# Tuning a minibinder against ribosomal protein uS15

The target is the bacterial small ribosomal subunit protein uS15.

Target sequence: MALERIEKEKIMQEFGRTPQDTGSSEVQVALLSKDIKQLTEHCKEHHKDFGSRRGLIRKVCERKKLLKYLERTDEPKYKQLIGKLGLRK

Starting binder sequence: SEEEEEERAGIREMAGLAAALNAVLVEGSPGVPASLRRRLRRTARRVKRAYRAGASLREVERLFDAYMAVALEVLEEAERLEEERKRRGSQ

The two are predicted to dock like this:
């Protein structure tokens, strides 16, 4: 069992505490953002790890799809989440 | 204002991600056609330029979408070339 599971639980506790957000798009965006950051640093150091590079691009696309959905359906939450992503770490 | 801070944070994140992806894809994708590499660099540069010019979140997002479309083409071509290399043995 990897530390990743514990980190995911922390994210779910922070973002999933609102009544409407159990397993929500906000939680999924936060999880993807953490994966993207980790994979980005990995890929910078391991140029020939093509599997990780593919995974990085796919996660960026997945996060973008969720964010576009939020922008269309709940623009205030979209803007709030974008801000949180830029201010984290 | 809060809205301005949120937009700036989002714009900064997209510009930084485009730059990081560009570095990863350019360095890790030998053999990808030069025309695709030029498009990749040009679209990344447009995101960076818009960020530096203070463009709105929606404008930067649109430019980032254009970058991602090219990045996917580069990824697909790089993956195809890597599969060819694995069939013929490691380099």

All structures and binding effects described here are inferred by computation, not observed in experiments.

## Step 1: Glu6Leu

What does Glu6Leu, in the binder's first helix, do? It is predicted to strengthen binding greatly, and the variant becomes the parent sequence. Glutamate only grazes the target's Gln80, Ile82 and Gly83, whereas leucine settles against Gly83. Binder Glu7 also meets target Lys79, while binder Arg58 loses its salt bridge to target Glu71. A nonpolar side chain may suit the exposed backbone at glycine, but these modest shifts do not fully explain the gain.

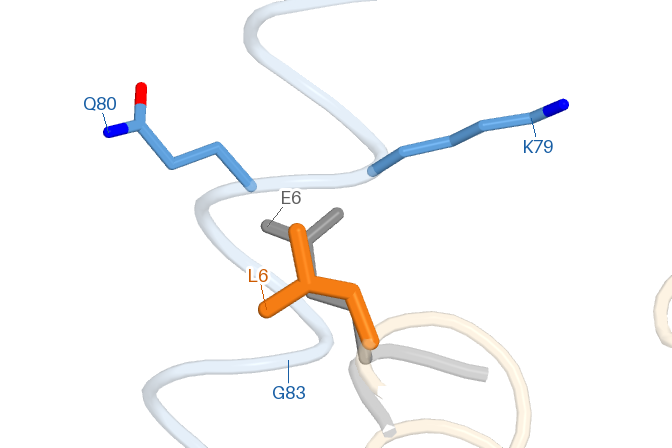
Glu6Leu, with the old side chain in gray, the new one in orange, and target Lys79, Gln80 and Gly83 in blue. Only one of the repeated predictions is pictured each time, with dashes for its possible hydrogen bonds; the text follows the consensus of the predictions, so the two can differ.

## Step 2: Met14Tyr and Glu27Lys

How do Met14Tyr and Glu27Lys, both in the first helix, fare together? They are predicted to improve binding, and both join the parent sequence. Methionine has no lasting partner, but tyrosine hydrogen-bonds to target Tyr78 and rests on target Ile82, which binder Glu13 now touches too. Residue 27 lies against target His47 before and after, and binder Glu7 loses target Lys79. Tyrosine's ring and hydroxyl offer a plausible explanation, though neither mutation is tested alone.

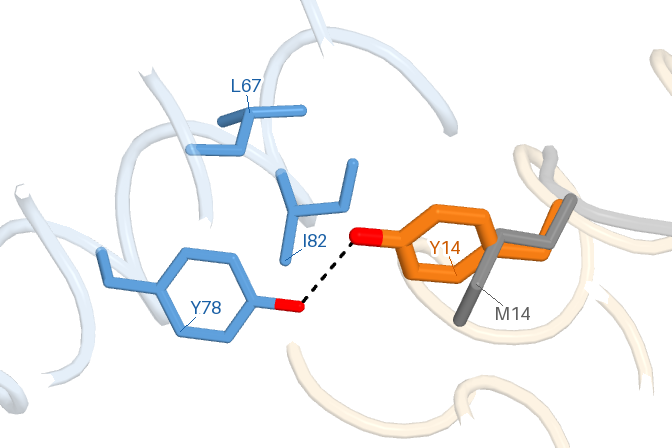
Met14Tyr beside target Leu67, Tyr78 and Ile82.

## Step 3: Ala9Val and Glu13Val

What happens when Ala9Val and Glu13Val place valines a helical turn apart? Computed binding goes down sharply, so the parent sequence stays. Binder residue 9 keeps the target's Gly86 and Leu87 but loses Gly83. Residue 13 still touches the target's Ile82 and Leu85 but has no charge to pair with Arg63. The missing salt bridge, added bulk at position 9 or valine's poor fit to helices could each contribute.

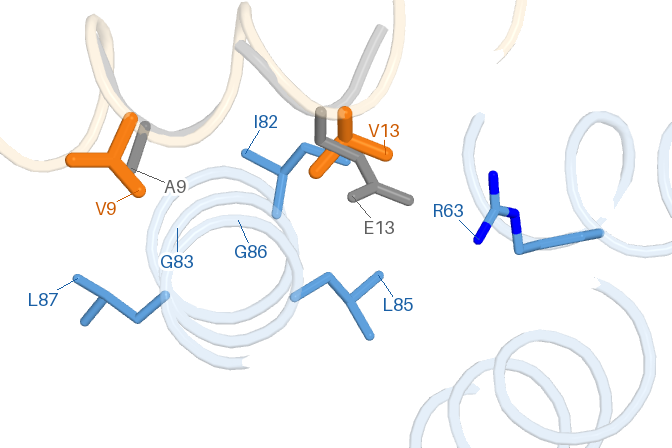
Glu13Val and Ala9Val with target Arg63, Ile82, Gly83, Leu85, Gly86 and Leu87.

## Step 4: Glu79Phe

Does Glu79Phe, in the binder's third helix, make a difference? The mutation is predicted to be harmless but no help, and is not kept. A salt bridge with target Arg54 gives way to packing against the same residue. Arginine can partner with aromatic rings as well as acids, so one interaction may compensate for the other.

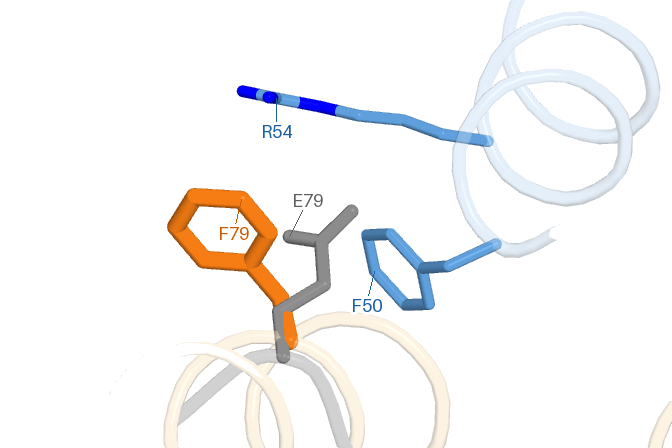
Glu79Phe near target Phe50 and Arg54.

## Step 5: Tyr14Arg and Glu61Arg

What follows from Tyr14Arg in the first helix and Glu61Arg in the third? The variant is far less likely to bind, by the model, and is set aside. Binder Arg14 still hydrogen-bonds to target Tyr78 but lacks tyrosine's contact with target Ile82. Binder Arg61 replaces a like-charge encounter with target Glu71 by a salt bridge, yet gives up its hydrogen bond and packing with Tyr78. The fit around Tyr78 and Ile82 may matter more than the new charge pair.

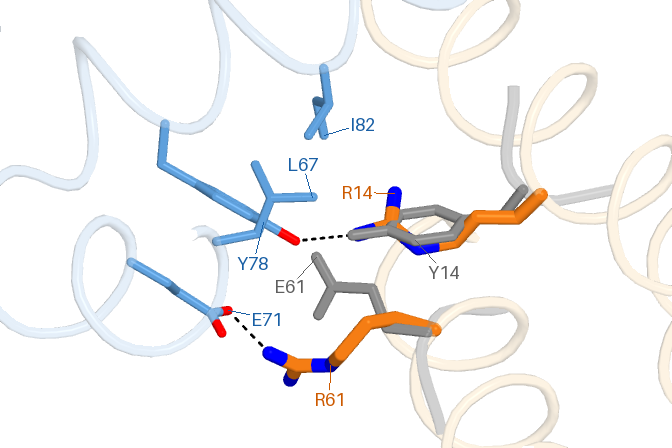
Tyr14Arg and Glu61Arg among target Leu67, Glu71, Tyr78 and Ile82.

## Step 6: Leu17Arg and Leu72Ile

How does the interface respond to Leu17Arg with Leu72Ile? Computed binding holds about level, and neither is retained. In the first helix, Arg17 preserves leucine's contact with target Val60, reaches target Ile36 and hydrogen-bonds to target Thr40, but brings its charge near target Arg63. In the third, Ile72 keeps the target's Cys61 and loses Ile57. Gains and costs may cancel.

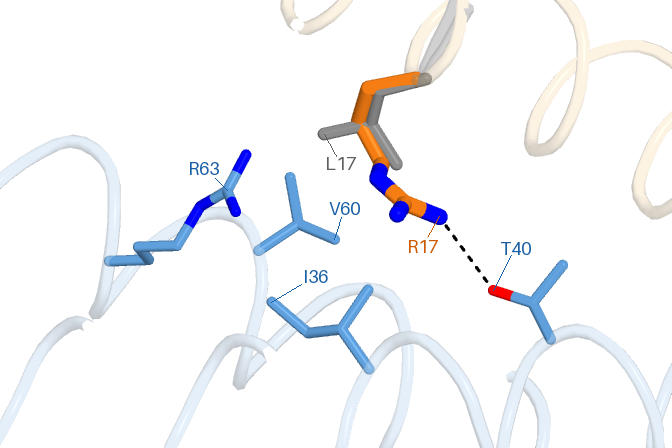
Leu17Arg with target Ile36, Thr40, Val60 and Arg63.

## Step 7: Glu61Gln

What if Glu61Gln removes a charge from the third helix? Predicted binding hardly moves, leaving the parent sequence in place. Glutamate sits near the similarly charged target Glu71, whereas the neutral amide hydrogen-bonds to it and maintains the bond to target Tyr78. However, binder Asp65 loses its packing and salt bridge with target Lys64, perhaps offsetting that relief.

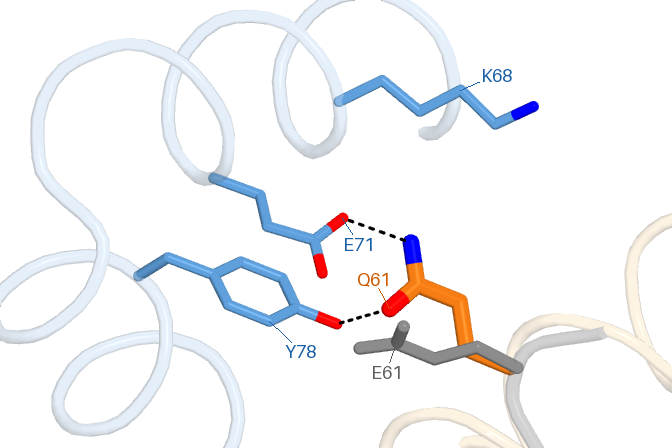
Glu61Gln alongside target Lys68, Glu71 and Tyr78.

## Step 8: Met68Phe

What comes of Met68Phe, further along the third helix? It is predicted to be neutral and is not carried forward. Methionine touches target Val60, while the broader ring also covers the target's Ile57, Cys61 and Lys64. Meanwhile, binder Leu72 loses Cys61, and binder Glu61 trades packing on target Tyr78 for a salt bridge with target Lys68. The ring seems to fit, but partly at its neighbors' expense.

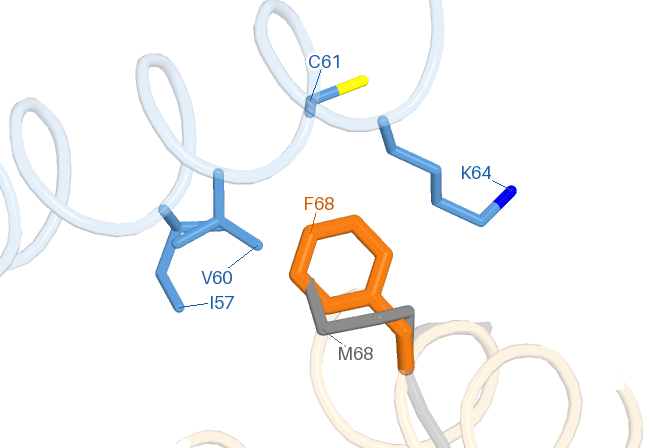
Met68Phe facing target Ile57, Val60, Cys61 and Lys64.

## Step 9: Lys27Asn

Does Lys27Asn, near the end of the first helix, alter the prediction? By the model, the variant is about as likely to bind as the parent sequence, which stands. Both side chains lean on His47 in a target loop, suggesting that this contact needs no positive charge. Elsewhere, binder Glu13 gains a salt bridge with target Lys89, to no evident advantage.

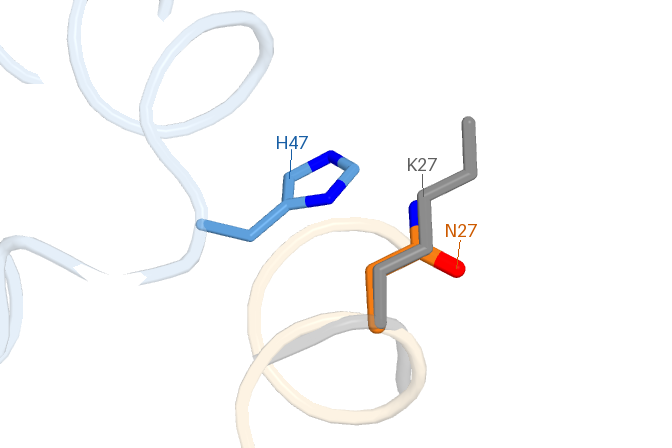
Lys27Asn next to target His47.

## Step 10: Leu21Ile

What is the effect of Leu21Ile, which moves a side-chain branch in the first helix? Computed binding is essentially unchanged, and leucine stays. Leucine spans the target's Leu56 and Val60, whereas isoleucine meets only Val60. This hydrophobic patch apparently tolerates a different shape of the same size.

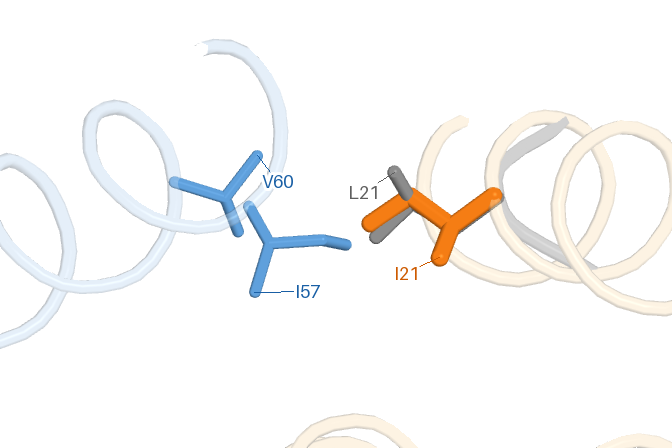
Leu21Ile near target Ile57 and Val60, with the old binder overlaid on the new pose.

## Step 11: Glu13Arg and Leu21Val

How do the first-helix mutations Glu13Arg and Leu21Val perform? The pair is predicted to impair binding severely and is dropped. Glutamate's salt bridge with target Arg63 becomes a meeting of positive charges, and its packing against the target's Ile82 and Leu85 disappears. Binder Val21 touches the target's Ile57 instead of Leu56 and Val60. Charge reversal is a likely cause, consistent with step 3, but the smaller valine may share the blame.

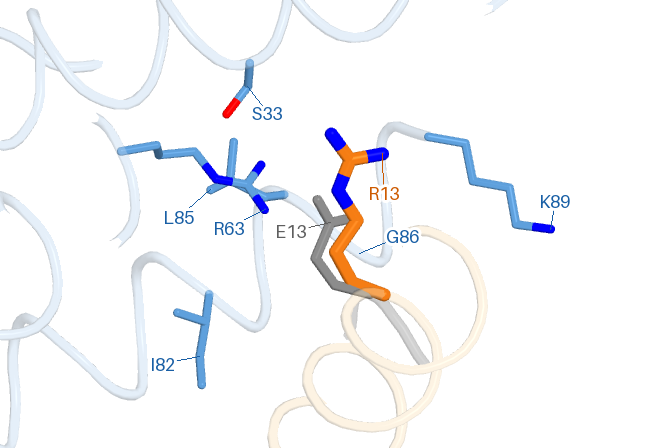
Glu13Arg with target Ser33, Arg63, Ile82, Leu85, Gly86 and Lys89.

## Step 12: Gly10Gln

What happens when Gly10Gln adds a side chain to the first helix? It is predicted to weaken binding greatly, so glycine remains. Glycine only brushes the target's Ile82 and Gly83. Glutamine presses on Ile82, but binder Glu13 loses that residue, and binder Ala9 parts from the target's Gly83 and Leu87. The added bulk probably prevents the helices from approaching closely.

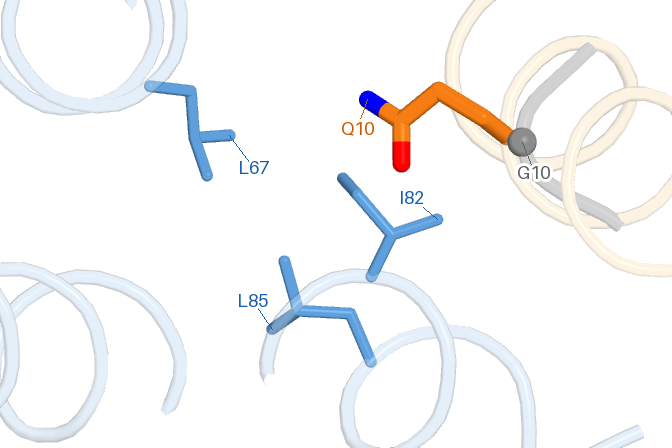
Gly10Gln near target Leu67, Ile82 and Leu85, with the old binder superimposed on the new pose.

## Step 13: Gly10Glu and Lys27Arg

Where do Gly10Glu and Lys27Arg lead? Together they are predicted to be very harmful, and neither is adopted. Arginine lies against target His47 just as lysine does. Binder Glu10 hydrogen-bonds to target Tyr78 and contacts target Ile82, and salt bridges form elsewhere. Yet binder Leu6 and Ala9 both lose target Gly83, and Ala9 also loses target Leu87. The resemblance to step 12 points to crowding at position 10.

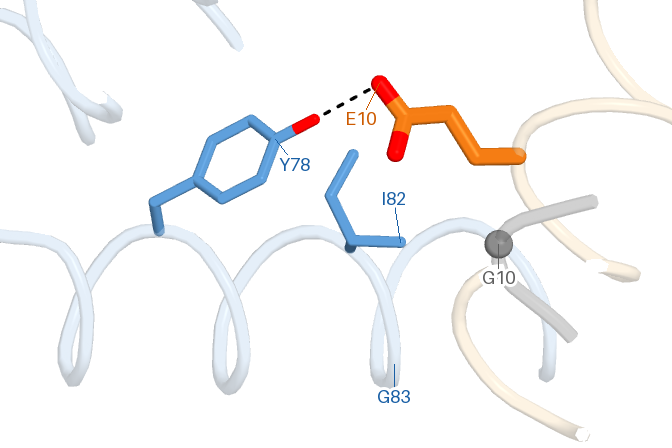
Gly10Glu beside target Tyr78, Ile82 and Gly83.

## Step 14: Val24Ile

Does the extra carbon of Val24Ile, in the first helix, matter? Computed binding stays much the same, and the parent sequence keeps valine. Both side chains touch the target's Cys43 and Arg53, but isoleucine exchanges Leu56 for Thr40 and Lys44. There appears to be room for either.

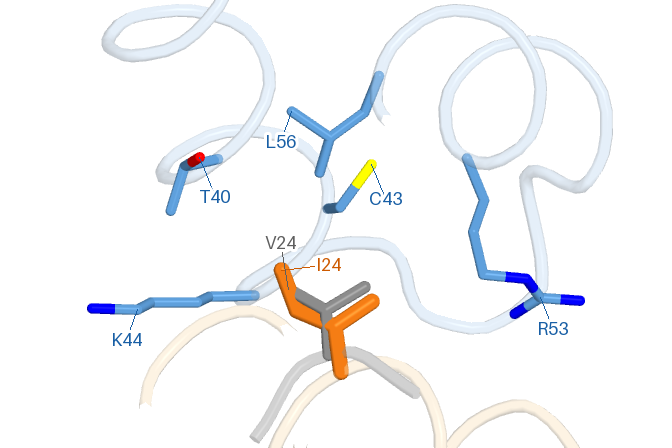
Val24Ile among target Thr40, Cys43, Lys44, Arg53 and Leu56.

## Step 15: Leu75Tyr and Glu82Ile

What do Leu75Tyr and Glu82Ile do toward the end of the third helix? They are predicted neither to strengthen nor to weaken binding appreciably, and are left out. Tyrosine retains the target's Arg54 and Ile57 but loses Arg53, while isoleucine rests on target Phe50 as glutamate does. Binder Glu79 gains a salt bridge with Arg53, but binder Leu25 loses that residue and binder Lys27 leaves target His47. This end of the interface seems able to rearrange at little cost.

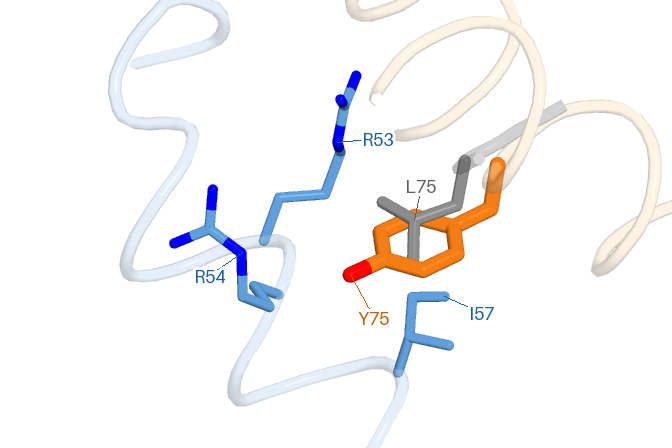
Leu75Tyr facing target Arg53, Arg54 and Ile57.

## Step 16: Leu6Glu

What if Leu6Glu restores the starting residue? The reversal is predicted to be harmless, and the parent sequence stays as it is. Glutamate touches target Gln80 in place of leucine's contact with target Gly83. The contacts do not explain the contrast with step 1. Leucine's advantage may depend on the surrounding sequence, which now includes binder Tyr14 and Lys27.

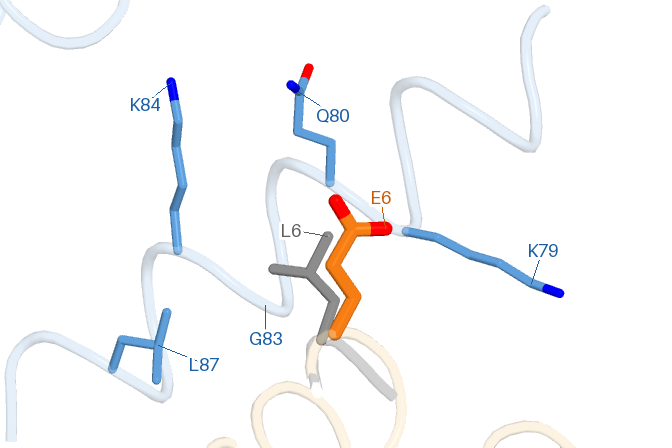
Leu6Glu with target Lys79, Gln80, Gly83, Lys84 and Leu87.

## What the predictions favor

The best design is the variant from step 2, carrying Glu6Leu, Met14Tyr and Glu27Lys. By the model, it is far more likely to bind than the starting binder, and its interface is predicted with confidence.

Final binder sequence: SEEEELERAGIREYAGLAAALNAVLVKGSPGVPASLRRRLRRTARRVKRAYRAGASLREVERLFDAYMAVALEVLEEAERLEEERKRRGSQ

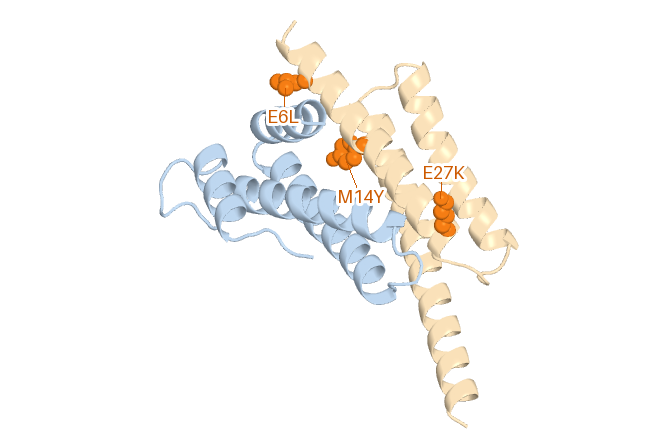
The whole final complex, with the target in pale blue, the binder in pale orange and side chains that differ from the start as orange spheres.

The predictions favor a first helix that lies close to the target's stretch from Tyr78 to Leu87. On the binder, that means glycine at 10 and probably a small alanine at 9, a glutamate at 13 to pair with target Arg63, and a tyrosine at 14 to meet the target's Tyr78 and Ile82. Of these, only position 10 is tested alone. Leucine at 6 is favored in the starting sequence but appears dispensable in the final one.

In the middle of the interface, nonpolar binder residues 17, 21, 24, 25, 68, 72 and 75 cover the patch around the target's Leu56, Ile57 and Val60, and several accept other shapes without predicted gain. Binder Asp65 pairs with the target's Lys64 and Lys68, while position 61 can hydrogen-bond to target Tyr78 as either glutamate or glutamine. Binder positions 27, 79 and 82 look permissive.

The predictions argue against bulk at binder position 10, and against combinations that remove the acid facing target Arg63 or loosen the packing around the target's Tyr78 and Ile82, even when they add a salt bridge elsewhere.